# Antibody substitutions at a charged and nonpolar site on a DUF6855 protein

This site on a DUF6855 domain-containing protein poses a mixed chemical problem. A turn and its flanking strands offer small side chains and exposed backbone, while the surface beside them carries several long, positively charged arginines. A binder has to accommodate both kinds of surface at once.

Target sequence: MSGGTKDDPWQLTTAPGTSSYTMYRDDSVDPPLLVCQVGATKLTYLARAIDDLHAWLVEQGDWVPLGAADEQKAAADGAVEAWGRAEDNPVGGWYGTRKGYRGRFGMYLPPLLEQLGLAELTHDARNNKVRAA

Starting antibody Fv: VH: EVKLVESGGGLVQPGGSLSLSCAASGFTFSGSAMTWVRQPPGKALEWLALIQSEYEGETTEYSASVKGRFTISRDNSQSILYLQMNALRAEDSATYYCTRIIIDQTTFKYWGQGTTLTVSS VL: DIQMTQSPASLSVSVGETVTITCRATKNIRKVLAWYQQKQGRSPQLLVYAASHLEDGVPSRFSGSGSGTQFSLRINSLQSEDFGNYYCQHLYQVPITFGGGTKLEIK

A model of the two together, with the target as the first chain:
């Protein structure tokens, strides 16, 4: 999976279509980062999240709720957000870069997977879900 | 209920310095990007500075009009946003607002009442 | 940098009329545009975000539209409480910029 550079980032919208953002991979650092720019605000995740989330969605085999929540709120059981924080995920916790923490994973990762052809994402006003393509 | 209260405005001579503060409550301050916007009397709004959340390392951005003279900072334990203003000029006279960036909507939803700075000789 | 050109700079209109304010960006900002109302002596208040999404509590006579570089705010059946200043603003990238404003006066 190639594309999404700083000079030519992925152009994305959230599942409800109410927010536009960009993402790119920063492979110049270790571990590689996935930089999410939401207007003037930056969110940073581990770049491996793209492949790890895809693999996990394949294992689920069915629709999974997004469950997006900021890092200060509980994530709904079984949701993408909850998995992104789960102690038993491939990185042993949060996919955020600040000492293992960053929320809104369920908001910003699934639209990227949809754009890369790795996932199918619903686009309702609320309660969207995702599954492997 | 989200509240933002600016303070520290006043009268300053050209070349002087002043520090503004913005007390925040009703939301998780450390997880929000924060910004300062000003409005000279009878004129349009002008964005000045942005500071990212604690989770993104509190990195800063400045408009060209204030870069090098103004410093945005935050105290996350007390939920206070600051703007240190140095080398003040007459054109810096304005009402200064702090505002919270709502990342999911990409907008400035919550504004304080503002604090007024007058720079005159 | 992205410049926002807002027009008209002022309008004098009667209650009940329909008003359209426009905002043009020098670069494609997709739908990352907000509209604010500011009454004299008050802080700005959000009306519209994401170009067309009405903020909670804003009367349905307000509507926003557009994408890319051309945007509009429409006020149907203008009410006396609608007078004041209106600003568009992008949050697409740094530097963040506002339009020059539109002063709406009730005739």

All structures and outcomes here are computed, and every statement about binding rests on a predicted interface rather than a measurement. The prefixes H: and L: mark the antibody's heavy and light chains, and unprefixed residues belong to the target. Numbering is sequential along each chain. Each candidate is made from, and compared with, the parent, meaning the best design up to that point.

## Charged side chains in CDR-H3 and CDR-L1

With H:D104S + L:Y92T, predicted binding to the target goes down. In the parent, H:Asp104 of CDR-H3 forms a salt bridge with the target's Arg104, hydrogen-bonds to Tyr108 and rests against Met107. Serine keeps only the Met107 contact. In CDR-L3, position L:92 merely grazes the target with either side chain. New polar contacts appear elsewhere, but H:Glu56 loses its salt bridge to Arg102. The missing charge is a plausible cause, although this pair does not separate the two substitutions.

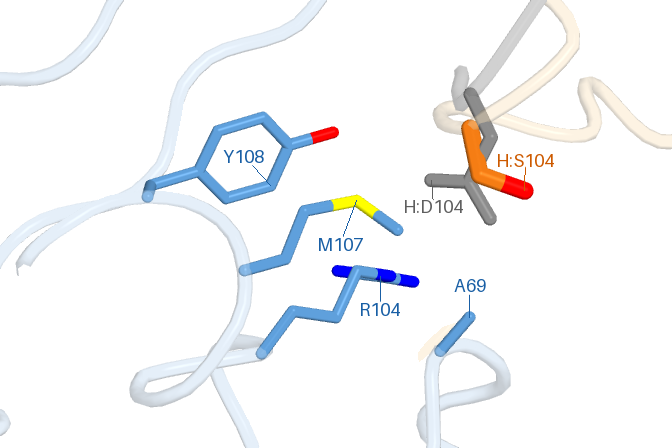
H:D104S is shown near target Arg104, Met107 and Tyr108, with the old side chain gray, the new one orange and target residues blue. Each close-up shows one of several predicted models, with close polar atoms joined by dashes; the text counts only contacts that most of the models share.

Against the parent, L:R30F is predicted to bind more weakly. H-bonding dominates the role of L:Arg30 in CDR-L1: it bonds to Gln11 and the backbone of Leu12 and Tyr21, while lying against Gln11 and Ser20. Phenylalanine retains only the packing with Gln11, and H:Glu56 also loses its hydrogen bonds to Thr44. This patch appears to need hydrogen-bond donors, which a phenyl ring lacks.

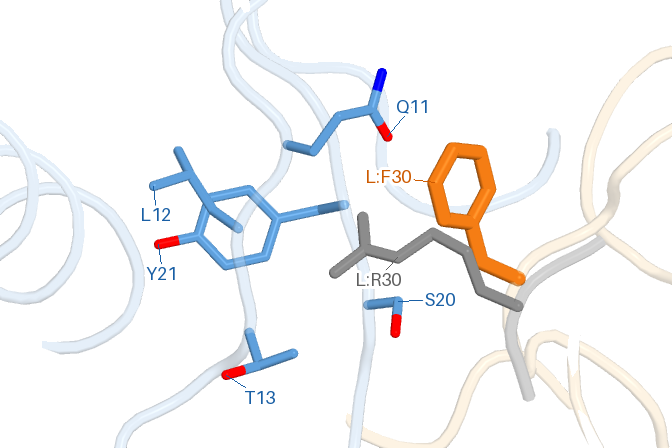
L:R30F is shown with target Gln11, Leu12, Ser20 and Tyr21.

H:D104N reads as a probable loss in predicted affinity. Asparagine is about the size of aspartate but neutral. Like serine, it stays against Met107 and gives up Arg104 and Tyr108, and the H:Glu56 salt bridge to Arg102 again disappears. Because this substitution comes alone, it points more directly to the value of a negative charge at H:104.

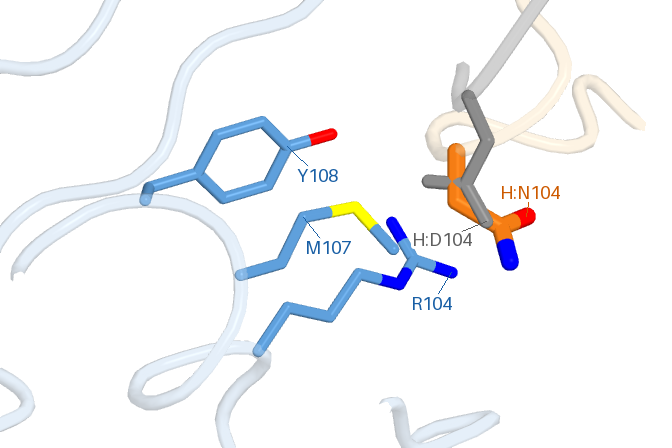
H:D104N is shown with target Arg104, Met107 and Tyr108.

## The light chain near Thr18 and Ala40

L:H53D makes the modelled binder less adherent to the target. L:His53 of CDR-L2 only brushes Thr18, and the aspartate candidate cannot be placed reliably on the target. The contacts therefore do not explain the loss.

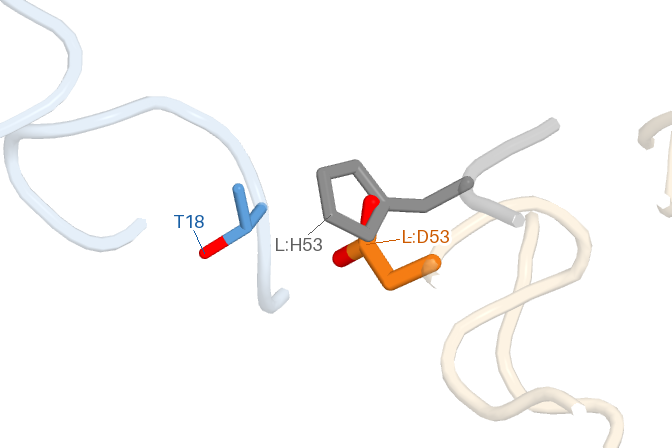
L:H53D is shown beside target Thr18.

If L:V94W is introduced, predicted binding falls sharply. L:Val94 of CDR-L3 makes marginal contact with Ala40 in the target's turn, and tryptophan yields no dependable bound arrangement. One possibility is that the large indole ring has no room so close to the turn.

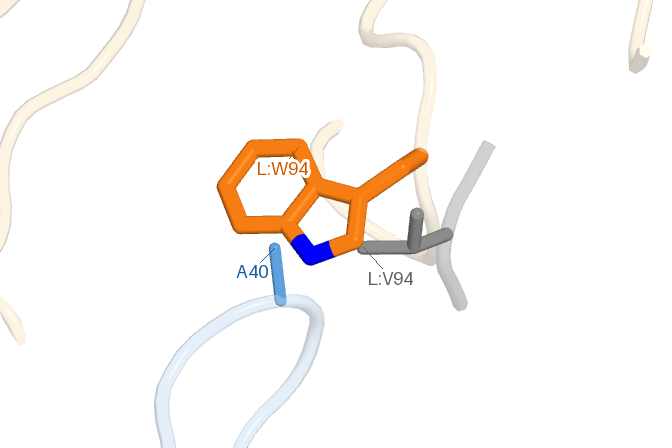
L:V94W is shown beside target Ala40.

## The Ala40 turn and the CDR-H2 flank

H:Y55V + L:I96S is computed to bind more weakly than the parent. H:Tyr55 of CDR-H2 lies against Glu71 and Arg102 and hydrogen-bonds to Gln72, whereas valine meets Arg98 and Tyr101 instead. L:Ile96 of CDR-L3 covers Ala40, whereas serine has no lasting target contact. The H:Glu56 salt bridge and some CDR-H3 packing are lost too. Both substitutions shrink a contacting side chain, and either could be responsible.

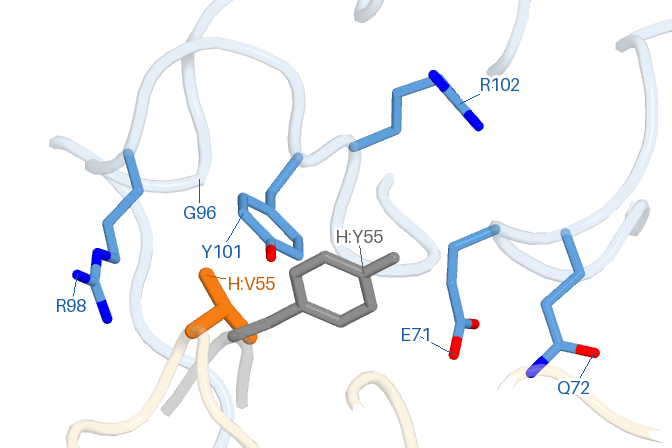
H:Y55V is shown with target Glu71, Gln72, Arg98, Tyr101 and Arg102.

For H:I101S, the expectation is a large loss of affinity. H:Ile101 of CDR-H3 scarcely reaches Thr41, yet serine leaves the complex without a trustworthy model. The isoleucine may support the shape of its loop through nonpolar packing, a role that target contacts alone would not reveal.

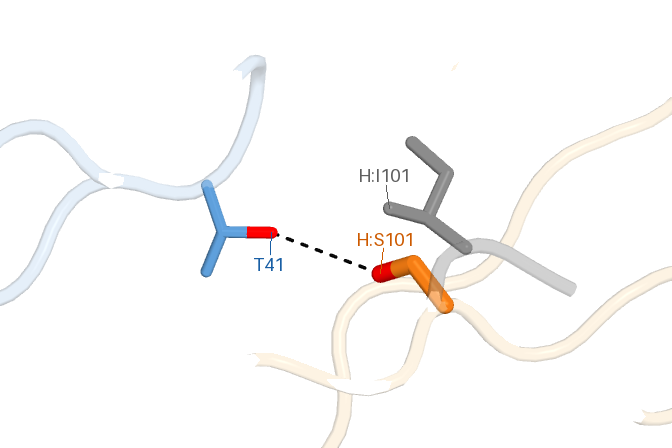
H:I101S is shown beside target Thr41.

H:Q52L + L:V94M leaves the binder with a far weaker predicted hold on the target. H:Gln52 of CDR-H2 hydrogen-bonds to the backbone of Ala40 and Lys42 and sits against Thr41. A leucine side chain cannot make those bonds, and methionine at L:94 may crowd Ala40, as proposed for tryptophan. The candidate's placement is uncertain, and neither substitution is tested alone, so the loss cannot be apportioned. The starting design remains the parent.

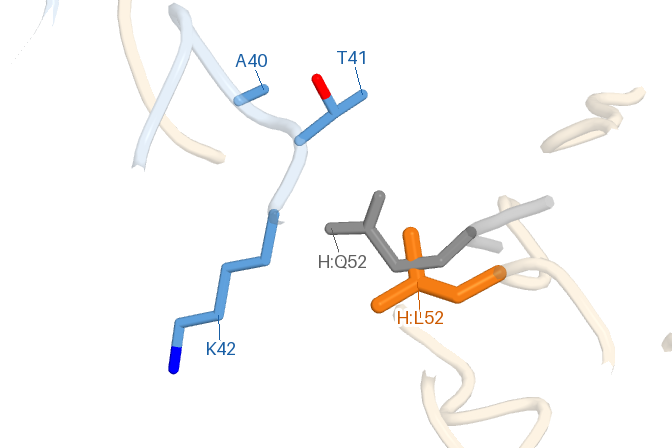
H:Q52L is shown with target Ala40, Thr41 and Lys42.

## CDR-H3 against Val38 and Arg104

With H:D104E + H:T106I, predicted binding goes up, and this candidate becomes the parent. Glutamate preserves the Arg104 salt bridge and the Met107 contact and adds packing against Arg104. The Tyr108 hydrogen bond is lost, as is a backbone hydrogen bond from H:Glu54 to Arg98. At H:106, isoleucine meets Val38 as threonine does, but with a wholly nonpolar side chain. The gain could come from the longer acid, the better hydrophobic match or both.

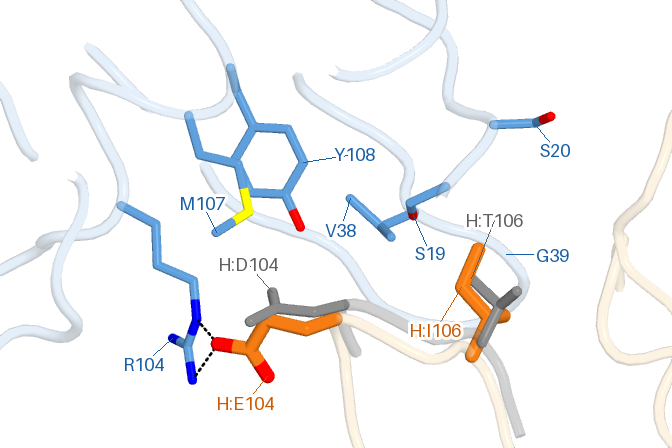
H:D104E + H:T106I is shown with target Val38, Arg104, Met107 and Tyr108.

Relative to this new parent, H:I106G is predicted to be far weaker. Glycine removes the side chain that covers Val38 and makes no consistent target contact. H:Gln52, H:Tyr55 and L:Arg30 each lose a hydrogen bond as well. Packing against Val38 probably helps seat the antibody, although glycine may also loosen the loop.

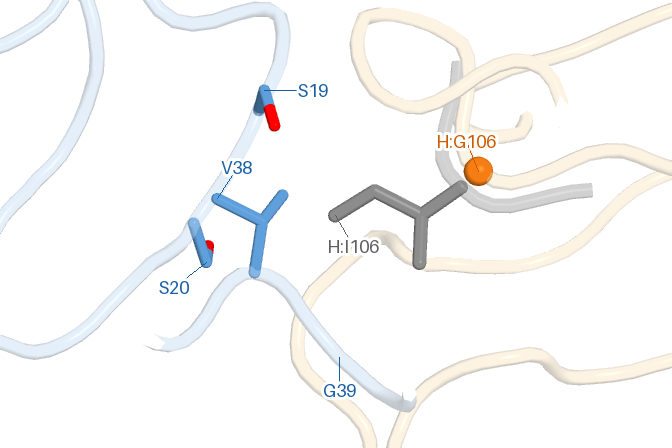
H:I106G is shown with target Ser19, Ser20, Val38 and Gly39.

## CDR-L3 and the two flanks

L:L91M reads as a probable gain in predicted affinity and is carried forward. Both leucine and methionine at this CDR-L3 position touch Ala40 and form a backbone-to-backbone hydrogen bond with it. The unchanged contacts do not account for the gain, though the flexible, unbranched methionine might fit more closely.

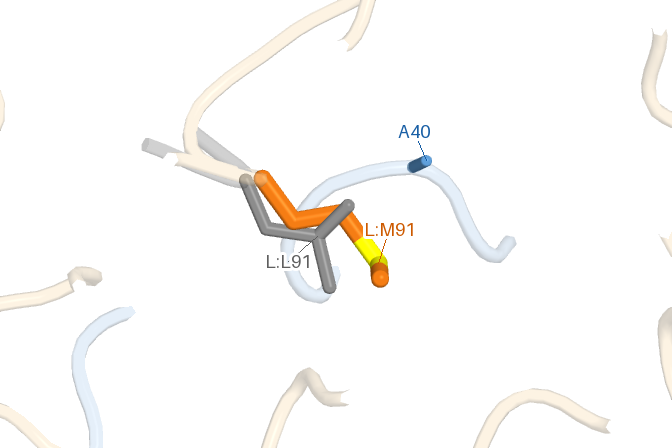
L:L91M is shown beside target Ala40.

H:Y55A + L:R30K loosens the binder's modelled hold on the target. In the current parent, H:Tyr55 lies against Glu71, Tyr101 and Arg102, a region that alanine only skims. L:Arg30 hydrogen-bonds to Thr13 and the Leu12 backbone and contacts Ser20, whereas lysine bonds only to Gln11. H:Gln52 also loses its bond to Lys42. Lysine thus keeps the charge without reproducing arginine's contacts, but its effect cannot be separated from removal of the aromatic ring.

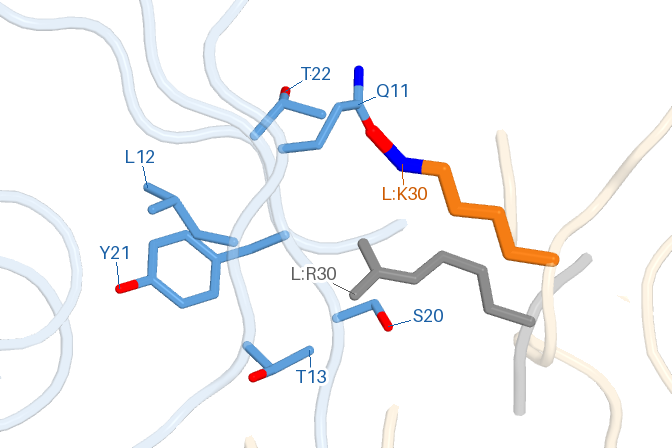
L:R30K is shown with target Gln11, Leu12, Thr13 and Ser20.

## The heavy chain around Thr41

If H:A33V is introduced, predicted binding rises, and the substitution joins the parent. H:Ala33 of CDR-H1 hardly reaches Thr41, while valine packs against it. The added methyl groups probably fill spare space beside the threonine. This apparently outweighs the loss of packing between H:Leu50 and Ala40 and between H:Ile101 and Thr41.

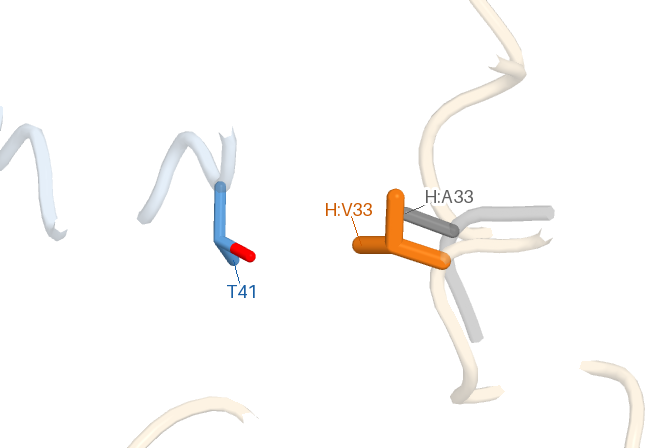
H:A33V is shown beside target Thr41.

Compared with that parent, H:I101K is computed to bind far more weakly. Isoleucine makes only glancing contact with Ala40 and Thr41. Lysine packs against Thr41 and hydrogen-bonds to it and to the Val38 backbone, while H:Gln52 loses its Lys42 bond and H:Glu56 its packing with Thr44. The new bonds may not repay the cost of burying a charge. Together with the serine result, this suggests that H:101 needs nonpolar bulk.

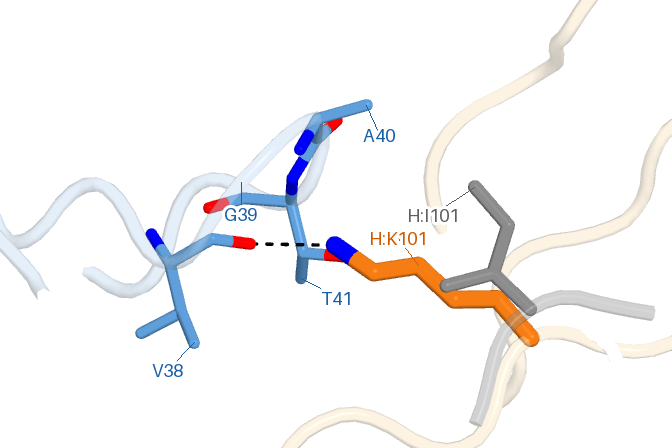
H:I101K is shown with target Val38, Gly39, Ala40 and Thr41.

## CDR-L1 at the Gln11 strand

L:R30W renders the binder less adherent in the prediction. Arginine hydrogen-bonds to Gln11 and the Leu12 backbone and rests against Ser20, whereas tryptophan just brushes Gln11. A new hydrogen bond between H:Thr28 and Gln72 evidently does not compensate. As with phenylalanine, aromatic bulk seems a poor replacement for the several donors of a guanidinium group.

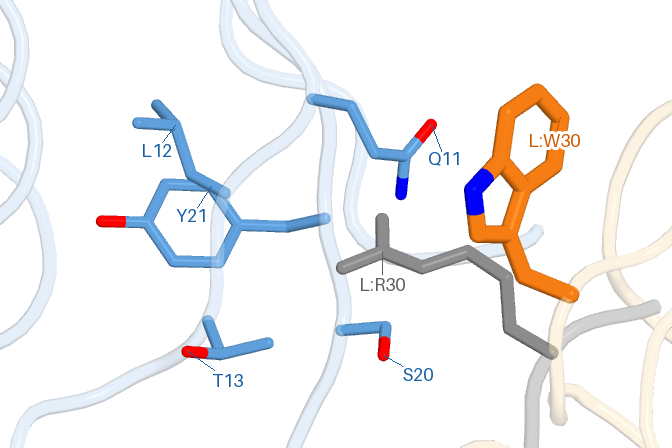
L:R30W is shown with target Gln11, Leu12, Thr13 and Ser20.

## The interface as a whole

The best design carries H:A33V + H:D104E + H:T106I + L:L91M. It is predicted to bind far better than the starting antibody, and its interface is modelled with confidence.

Final sequence: VH: EVKLVESGGGLVQPGGSLSLSCAASGFTFSGSVMTWVRQPPGKALEWLALIQSEYEGETTEYSASVKGRFTISRDNSQSILYLQMNALRAEDSATYYCTRIIIEQITFKYWGQGTTLTVSS VL: DIQMTQSPASLSVSVGETVTITCRATKNIRKVLAWYQQKQGRSPQLLVYAASHLEDGVPSRFSGSGSGTQFSLRINSLQSEDFGNYYCQHMYQVPITFGGGTKLEIK

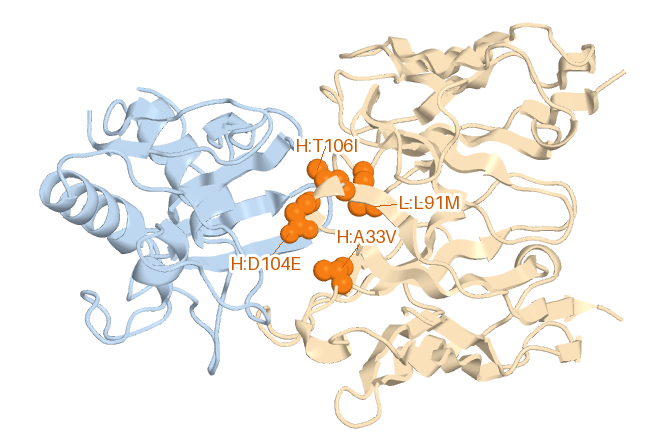
The final complex is shown with the target pale blue, the binder pale orange and the side chains that differ from the start as orange spheres.

Around the turn, the predictions favor medium-sized nonpolar side chains: H:Ile106 against Val38, H:Val33 against Thr41, and L:Met91, L:Val94 and L:Ile96 around Ala40. They also favor keeping H:Ile101, despite its slight direct contact.

On the flanks, they favor an acid at H:104 to pair with the target's Arg104, and arginine at L:30 to bond with Gln11 and the nearby backbone. H:Gln52 bonds to the backbone of Ala40 and Lys42, and H:Tyr55 covers Glu71, Tyr101 and Arg102. Both appear worth keeping, though each is changed only in paired substitutions. H:Thr28, H:Glu56 and H:Ile103 also carry contacts but remain untested.

The predictions disfavor a neutral residue at H:104, aromatic rings at L:30, serine or lysine at H:101, glycine at H:106, aspartate at L:53 and a bulky residue at L:94. Sparse contact with the target does not mean that a position is free to change: the modelled site rewards modest nonpolar adjustments that preserve the Arg104 salt bridge and the hydrogen bonds to its exposed backbone.